Scientist: The target is a four-helix bundle copper-binding protein from Planctomycetia: MLGEKSNNACPKCCLECAAVCRLCVEAMTIDAKFANDYCRLCAQVCNWCAEECAAHDHDHCQKSAEACRRCAEACQSVAA

The starting nanobody, numbered sequentially along the chain, is: QVQLQESGGGTVQPGGSLKLSCSAAPESISSIDTMGWFRQAPGQEREFVAGIFWKLDYTYYADSVKGRFTISRDNAMNAVYLQMNSVKAEDTAVYYCAAKGAGGGARSSEYYAYWGQGTQVTVSS

Predicted complex (target, then binder):
């Protein structure tokens, strides 16, 4: 799963981004009471993770950055 | 303003299939996060059928249609489809395409700001 030669936060932040994104999306599909709060946090985490992954030129890091950006965009309208 | 247009409704026999389409104007698609299908039978409340998070390509369904209906999208056509297979009499309803921006809930109709005019699906022998 993790990229080789990685001395960066990308492998760990991708796990965090994936988990928060799953929480946010699933919360929205059930109209969860705190869905907006989860989405706000998700946008922060995934935007941070996208920047961490984009800083590395391994293919898996670039793919992770794209996934993080898509999730952050899906969450972004609820940011206060 | 997002404008949605449905097509593909009609009469189908039980066990049969039908494909509904919903298209949105290109300019309005950038503000849309989620599109979905709802349906309303006479005397009933409008109920959720299927939804898709546009940018994530993540789909979700009402339990009553899971395994029989498939929602999908076409990026080039700015369109969403509902493939209805193994239809039953209980699927008879007016089907509405709906859309919303990011965030909030995504199942109840109150979260969807934009609606098509509806297309009738009738399942009869």
């Amino acid at each position: 799963m993790l990229g080789e030669k990685s001395n960066n936060a990308c492998p760990k932040c991708c796990l965090e981004c994936a988990a928060v994104c799953r929480l946010c999306v699933e919360a929205m599909t059930i109209d969860a009471k705190f869905a907006n709060d989860y989405c706000r946090l998700c946008a922060q985490v995934c935007n941070w993770c996208a920047e961490e992954c984009a800083a590395h030129d391994h293919d898996h890091c670039q793919k992770s950055a794209e996934a993080c950006r898509r999730c952050a965009e899906a969450c972004q309208s609820v940011a206060a | 303003q997002v404008q949605l247009q449905e097509s593909g409704g009609g009469t189908v026999q039980p066990g049969g299939s039908l494909k509904l389409s919903c298209s949105a104007a290109p300019e309005s698609i950038s503000s849309i996060d989620t599109m979905g299908w709802f349906r309303q039978a006479p005397g009933q409340e409008r109920e959720f059928v299927a939804g898709i998070f546009w940018k994530l390509d993540y789909t979700y369904y009402a339990d009553s249609v899971k395994g029989r209906f498939t929602i999908s999208r076409d990026n080039a056509m700015n369109a969403v489809y509902l493939q209805m297979n193994s239809v039953k009499a209980e699927d008879t309803a007016v089907y509405y395409c709906a859309a919303k921006g990011a965030g909030g809930g995504a199942r109840s109709s109150e979260y969807y700001a934009y609606w098509g005019q509806g297309t009738q699906v009738t399942v009869s022998s």

All structures here are modeled, so every effect on binding is a prediction, not a measurement.

What does K55I do in the binder's CDR2?

Colleague: It underperforms in silico. Lys55 only grazes the target's Arg70 and Glu73, and with isoleucine there is no reliable pose. A flexible, charged side chain may suit that polar edge better than a branched hydrocarbon.

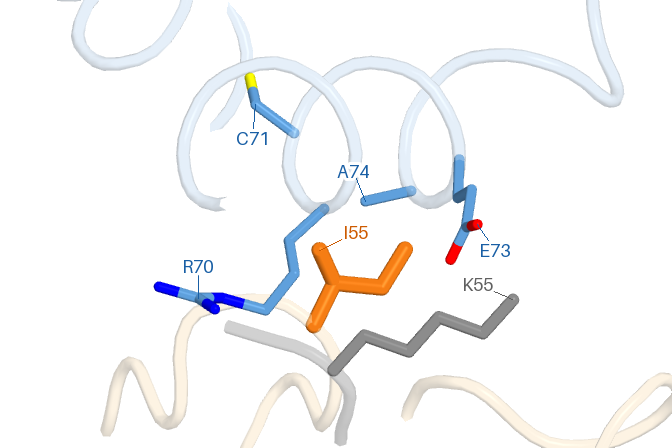
K55I overlaid on the reference pose near Arg70 and Glu73, with the old side chain gray, the new one orange and target residues blue. Here and below, any dashes link polar atoms that lie close in one sampled model; the text counts only contacts that most of the models share.

Scientist: And Y58N, in the same loop?

Colleague: This mutant is expected to be a weaker binder. Tyr58 rests against the target's Val25, while the asparagine version finds no convincing placement. In this reference, the ring's hydrophobic contact may be hard to spare.

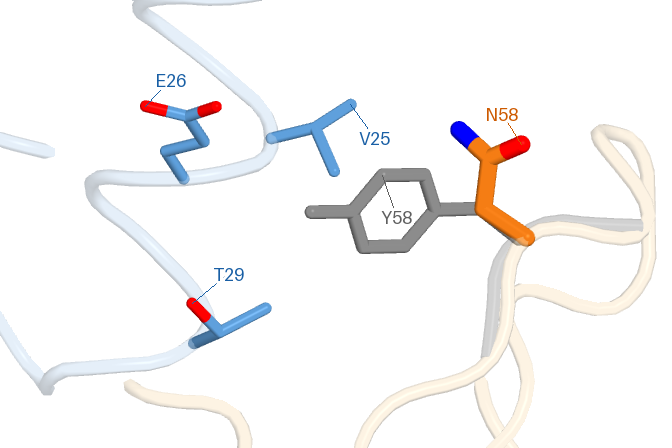
Y58N overlaid on the reference pose beside target Val25, Glu26 and Thr29.

Scientist: What about L56I in CDR2 with R107L in CDR3?

Colleague: The pair underperforms in silico. Leu56 lies against the target's Arg70, Cys71 and Ala74, and binder Arg107 hydrogen-bonds to Thr29's backbone and, through its own backbone, to Asp31. The mutant's pose is uncertain, and either edit could be responsible.

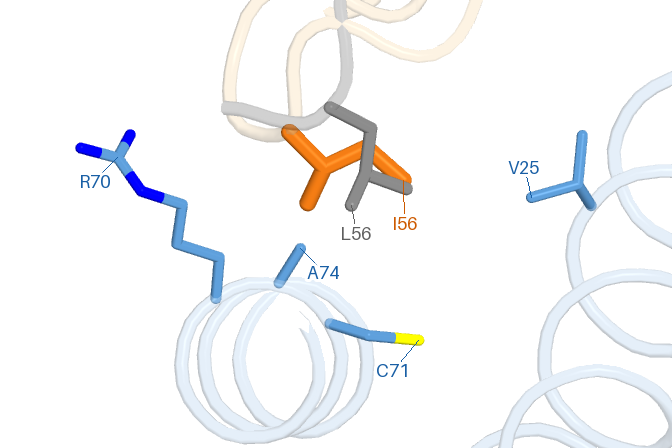
L56I among target Val25, Arg70, Cys71 and Ala74.

Scientist: How does A102K fare in CDR3?

Colleague: It is expected to be a stronger binder and becomes the reference. Ala102 sits against the target's Ser77, whereas lysine just brushes Ala80 at the chain's end. So faint a contact doesn't explain the gain.

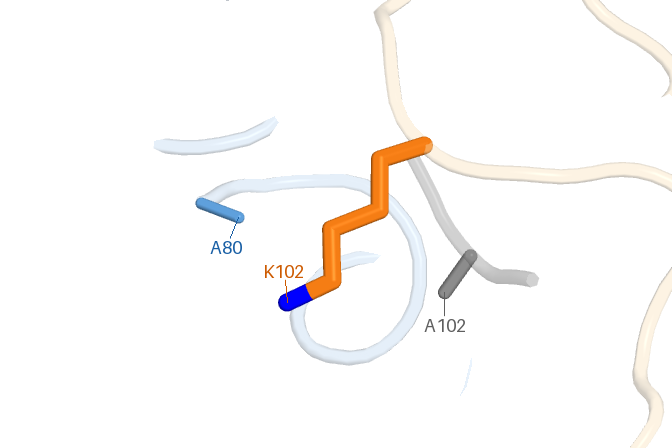
A102K near target Ala80, with the old binder overlaid on the new pose.

Scientist: With Lys102 in place, what does Y60R do in CDR2?

Colleague: It underperforms badly in silico. Tyr60 leans on the target's Thr29, and arginine leaves no dependable pose. A broad ring probably covers threonine's methyl group better than a flexible, charged chain.

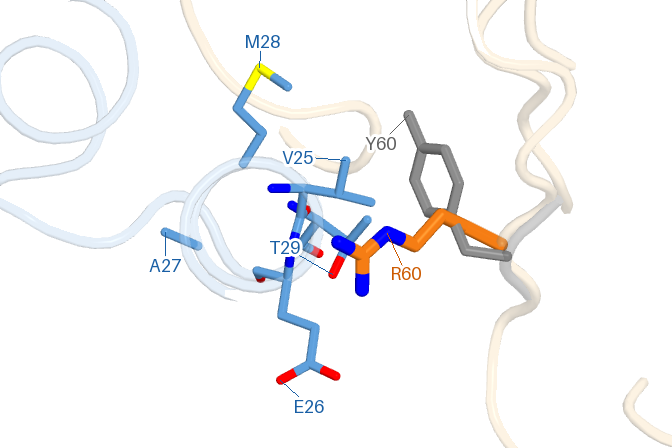
Y60R overlaid on the reference pose beside target residues Val25 through Thr29.

Scientist: And K102R, which keeps the charge?

Colleague: It performs about the same in silico, so lysine stays. The light touch on the target's Ala80 gives way to no lasting contact, suggesting that this touch matters little.

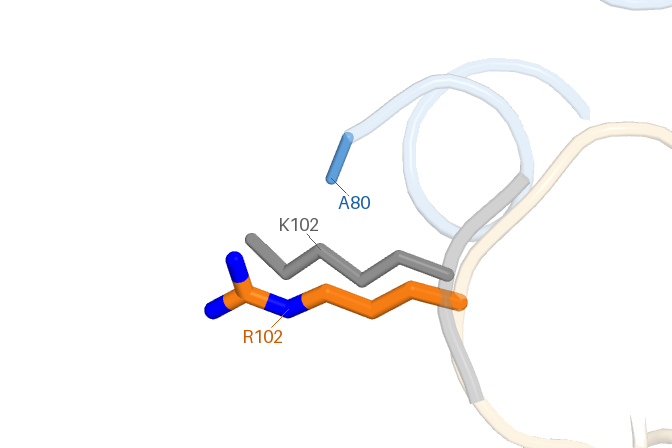
K102R near target Ala80.

Scientist: What happens with Y60P?

Colleague: A much weaker binder is expected. The tyrosine again gives up its place on the target's Thr29, and no trustworthy pose emerges. Proline lacks the reach and may also distort the binder's backbone.

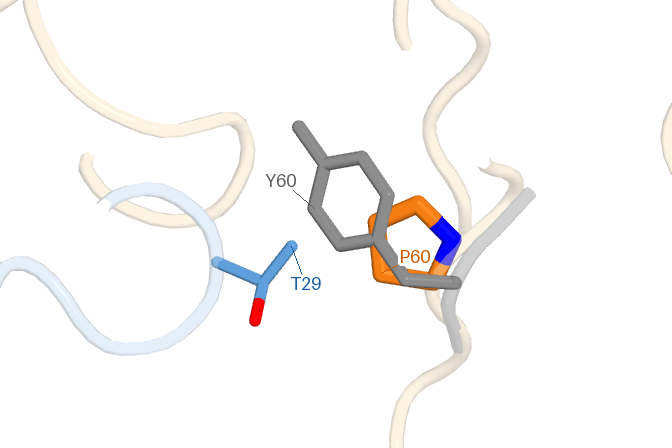
Y60P overlaid on the reference pose beside target Thr29.

Scientist: What about D33S in CDR1?

Colleague: It outperforms in silico and is carried forward. Asp33 skims the target's Ala74 and Ser77, but serine settles against Val78. Binder Phe53 also reaches Val78, Gly103 forms a backbone-to-backbone hydrogen bond with it, and Lys102 meets Ser77. A small, neutral residue seems to let the loops close around this hydrophobic spot.

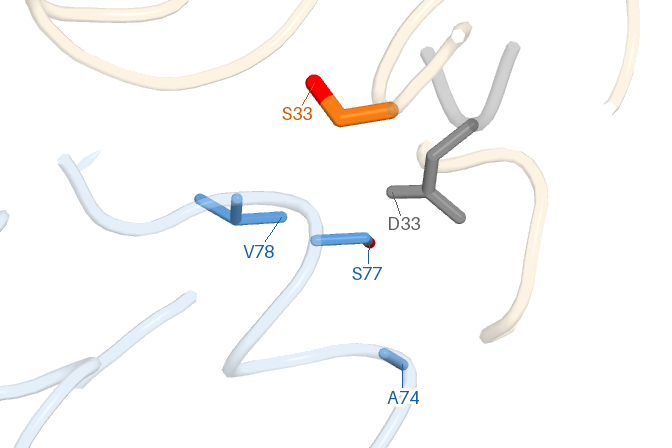
D33S beside target Ala74, Ser77 and Val78.

Scientist: Now T34I in CDR1 together with Y58N?

Colleague: This mutant is expected to be a stronger binder, and both edits join the reference. Thr34 has no regular partner, whereas isoleucine presses on the target's Val78, a natural hydrophobic match. Asn58 keeps tyrosine's contact with Val25. Binder Ser33 gains Ser77, while Lys102 trades Ser77 for a hydrogen bond to Gln76's backbone. Y58N alone hurt an earlier reference, so Ile34 is a plausible contributor, but it is never tested separately.

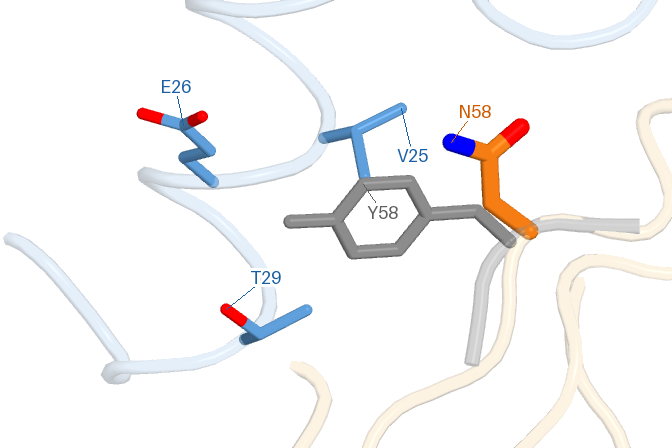
Y58N beside target Val25, Glu26 and Thr29.

Scientist: How does L56V compare?

Colleague: It underperforms in silico. Leu56 now spans the target's Cys21, Cys71 and Ala74, while valine reaches only Ala74. It is probably too short to cover this nonpolar patch between helices.

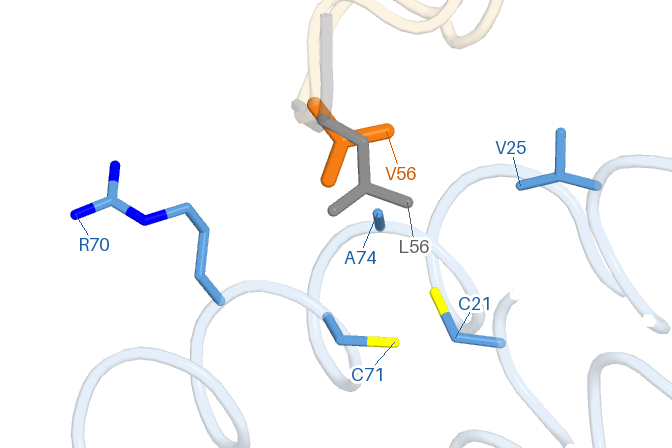
L56V near target Cys21, Cys71 and Ala74.

Scientist: And S108L in CDR3?

Colleague: That is expected to be a far weaker binder. Ser108's backbone hydrogen-bonds to the target's Asp31, and the leucine mutant has no credible pose. A bulky, oily side chain may crowd the loop beside that acidic residue.

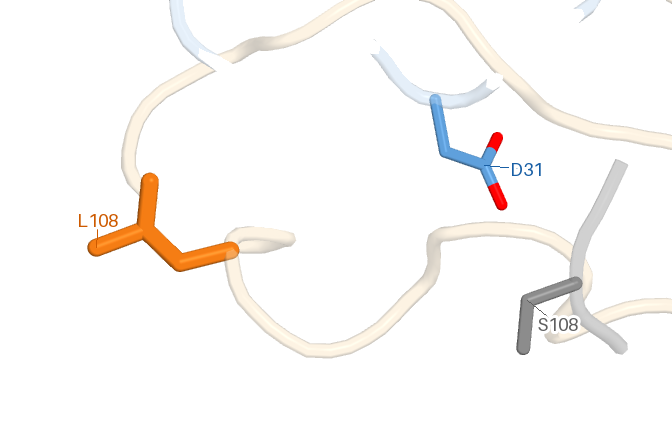
S108L overlaid on the reference pose beside target Asp31.

Scientist: What if S33D restores the original aspartate?

Colleague: It underperforms in silico. Aspartate keeps serine's contacts with the target's Ser77 and Val78 and adds a hydrogen bond to Ser77, while binder Lys100 gains Met28. However, Phe53 loses Val78, Lys55 loses Ser77, and Lys102 loses its bond to Gln76. The new hydrogen bond apparently doesn't repay the disruption nearby.

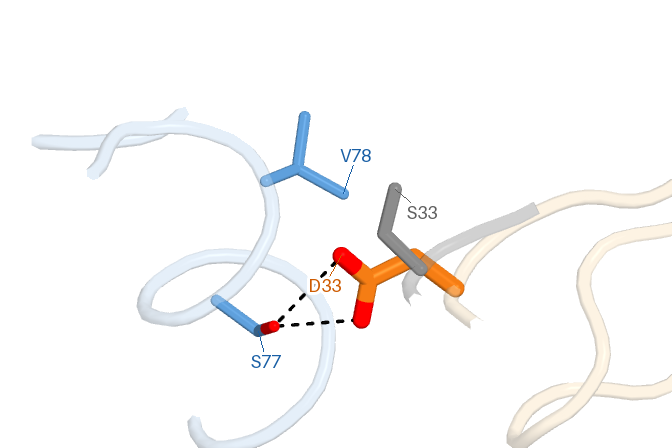
S33D beside target Ser77 and Val78.

Scientist: What does G103T do in CDR3?

Colleague: Predicted binding is about unchanged, so glycine stays. Its backbone hydrogen bond to the target's Val78 gives way to a glancing contact with Asn36. Binder Lys55 leaves Ser77, and Lys102 leaves Gln76 and Val78, so these contacts look dispensable here.

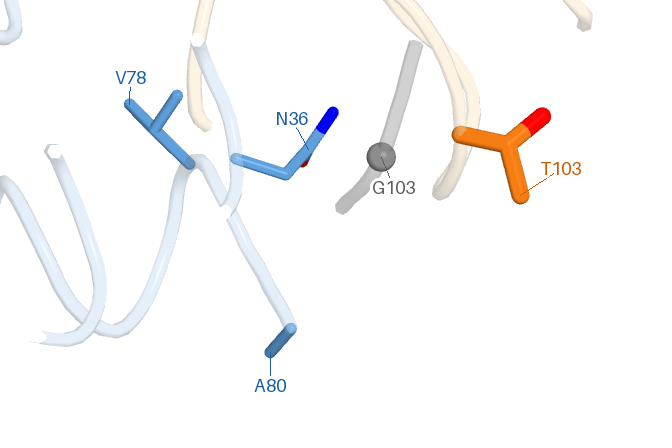
G103T near target Asn36, Val78 and Ala80.

Scientist: And Y60L?

Colleague: A weaker binder is expected. Leucine keeps tyrosine's contact with the target's Thr29. Binder Arg107 gains packing on Thr29 and Ser108 adds a hydrogen bond to Asp31, but Ala106 stops resting on Met28. Hydrophobicity alone seems insufficient, and the ring's shape may matter.

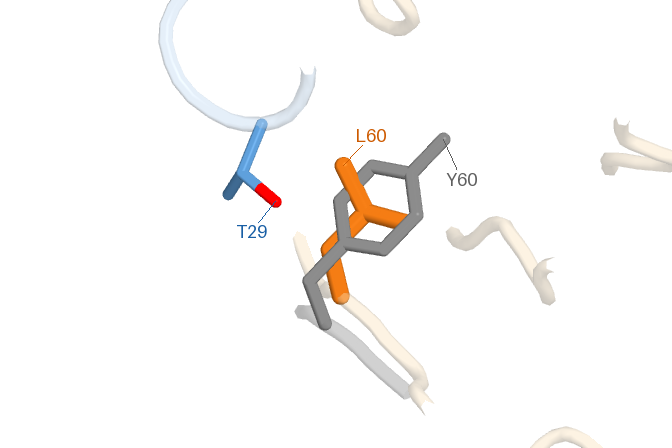
Y60L beside target Thr29.

Scientist: What about L56N with G103A?

Colleague: Together they underperform by a wide margin in silico. Asn56 retains the target's Ala74 but loses Cys21 and Cys71, a patch that probably suits a polar amide poorly. Ala103 drops the backbone bond to Val78 and only grazes Asn36, while binder Lys102 lets go of Gln76, Val78 and Ala79. This mutant alone can't apportion the blame.

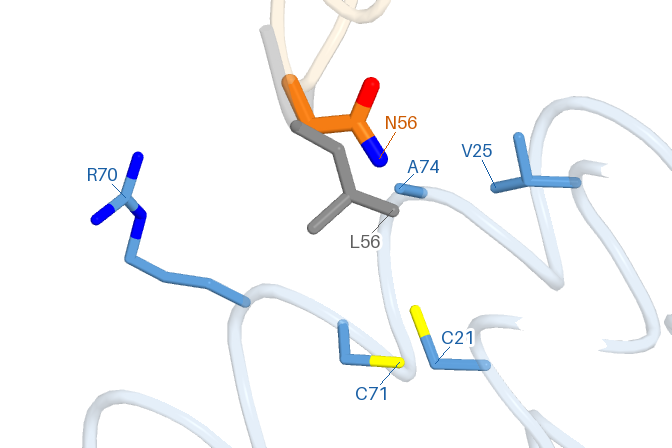
L56N near target Cys21, Cys71 and Ala74.

Scientist: And I34L in CDR1 with F53Y in CDR2?

Colleague: This pair is expected to be a much weaker binder. Ile34 contacts the target's Val78, and Phe53 lies across Val25, Met28, Thr29 and Val78. The mutant cannot be placed with confidence. A buried hydroxyl or altered branching could each upset a snug hydrophobic fit, but their effects aren't separated.

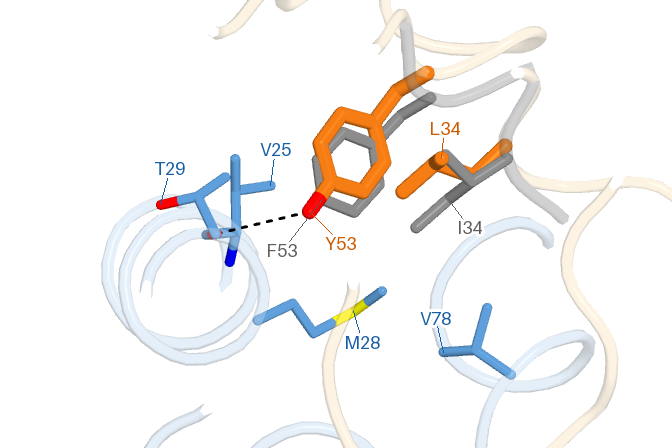
F53Y and I34L beside target Val25, Met28, Thr29 and Val78.

Scientist: What does G103A do by itself?

Colleague: It comes out roughly level in silico, and the reference stands. Again the backbone bond to the target's Val78 yields to a light touch on Asn36, and binder Lys102 loses the same partners, though Lys100 picks up Val78. That points to L56N as the main cost when the two are combined.

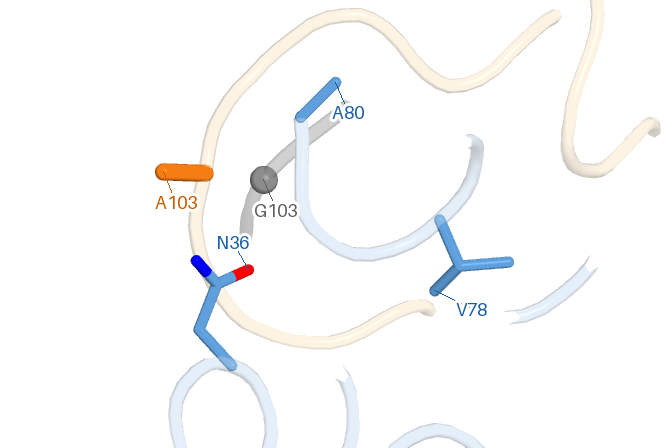
G103A near target Asn36, Val78 and Ala80.

Scientist: How about L56W with A106L in CDR3?

Colleague: In silico, that mutant underperforms severely. Leu56 covers the target's Cys21, Cys71 and Ala74. Binder Ala106 nestles against Met28, and its backbone hydrogen-bonds to Met28's backbone and to Asp31. With both enlarged, no clear pose emerges, perhaps from crowding at either site.

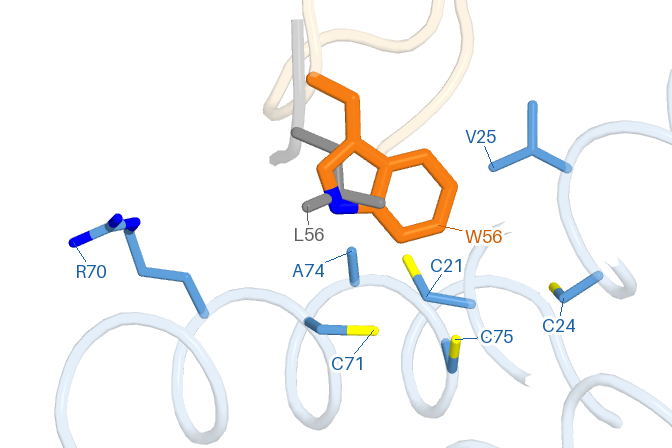
L56W near target Cys21, Val25, Cys71 and Ala74.

Scientist: And W54L in CDR2?

Colleague: It outperforms in silico and becomes the reference. Neither tryptophan nor leucine touches the target consistently, and binder Lys102 loses Gln76, Val78 and Ala79. The contacts don't account for the gain, though an effect on loop shape is possible.

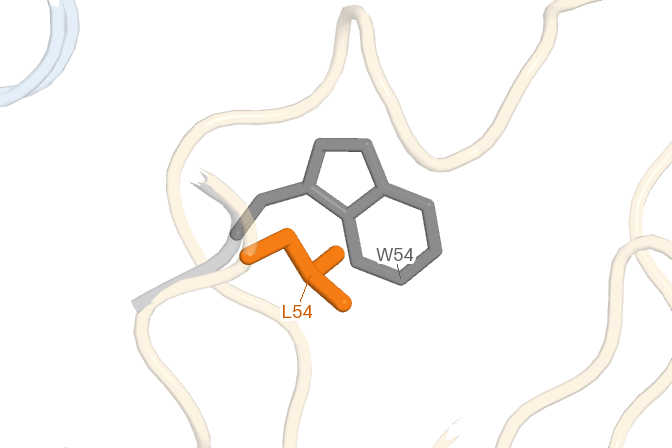
W54L, with no target residue close enough to be drawn.

Scientist: Which design is best overall?

Colleague: The one carrying D33S, T34I, W54L, Y58N and A102K. It is expected to be a far stronger binder than the start, and its modeled interface is confident. Its sequence is: QVQLQESGGGTVQPGGSLKLSCSAAPESISSISIMGWFRQAPGQEREFVAGIFLKLDNTYYADSVKGRFTISRDNAMNAVYLQMNSVKAEDTAVYYCAAKGKGGGARSSEYYAYWGQGTQVTVSS

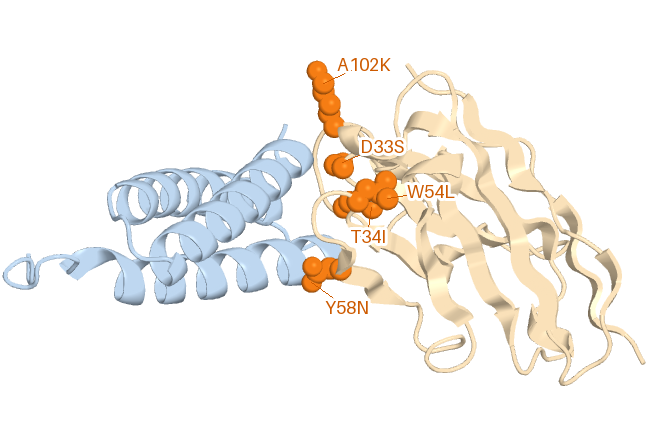
The final complex, with the target pale blue, the binder pale orange and side chains that differ from the start as orange spheres.

Scientist: So what does this target want from a binder?

Colleague: The predictions favor hydrophobic cover for its helical face. Binder Phe53 spans Val25, Met28, Thr29 and Val78, with Ile34 and a small, neutral Ser33 also on Val78. They prefer tyrosine at 60 against Thr29 and leucine at 56, although that leucine finally contacts only Ala74. Lys55 lies on Ala74 and Ser77, and asparagine can serve at 58 against Val25 in the later designs.

At the target's Met28, Thr29 and Asp31, the models favor hydrogen bonds, mostly from the backbone of binder Ala106, Arg107 and Ser108, with Tyr111 resting on Asp31. Position 102 does well with lysine or arginine, 103 accepts glycine, alanine or threonine, and 54 prefers leucine to tryptophan.

They argue against aspartate at 33, isoleucine at 55, shorter or polar residues at 56, arginine, proline or leucine at 60, and a bulky hydrophobe at 108. Edits at 53, 106 and 107 also call for caution, though those fare poorly only in pairs.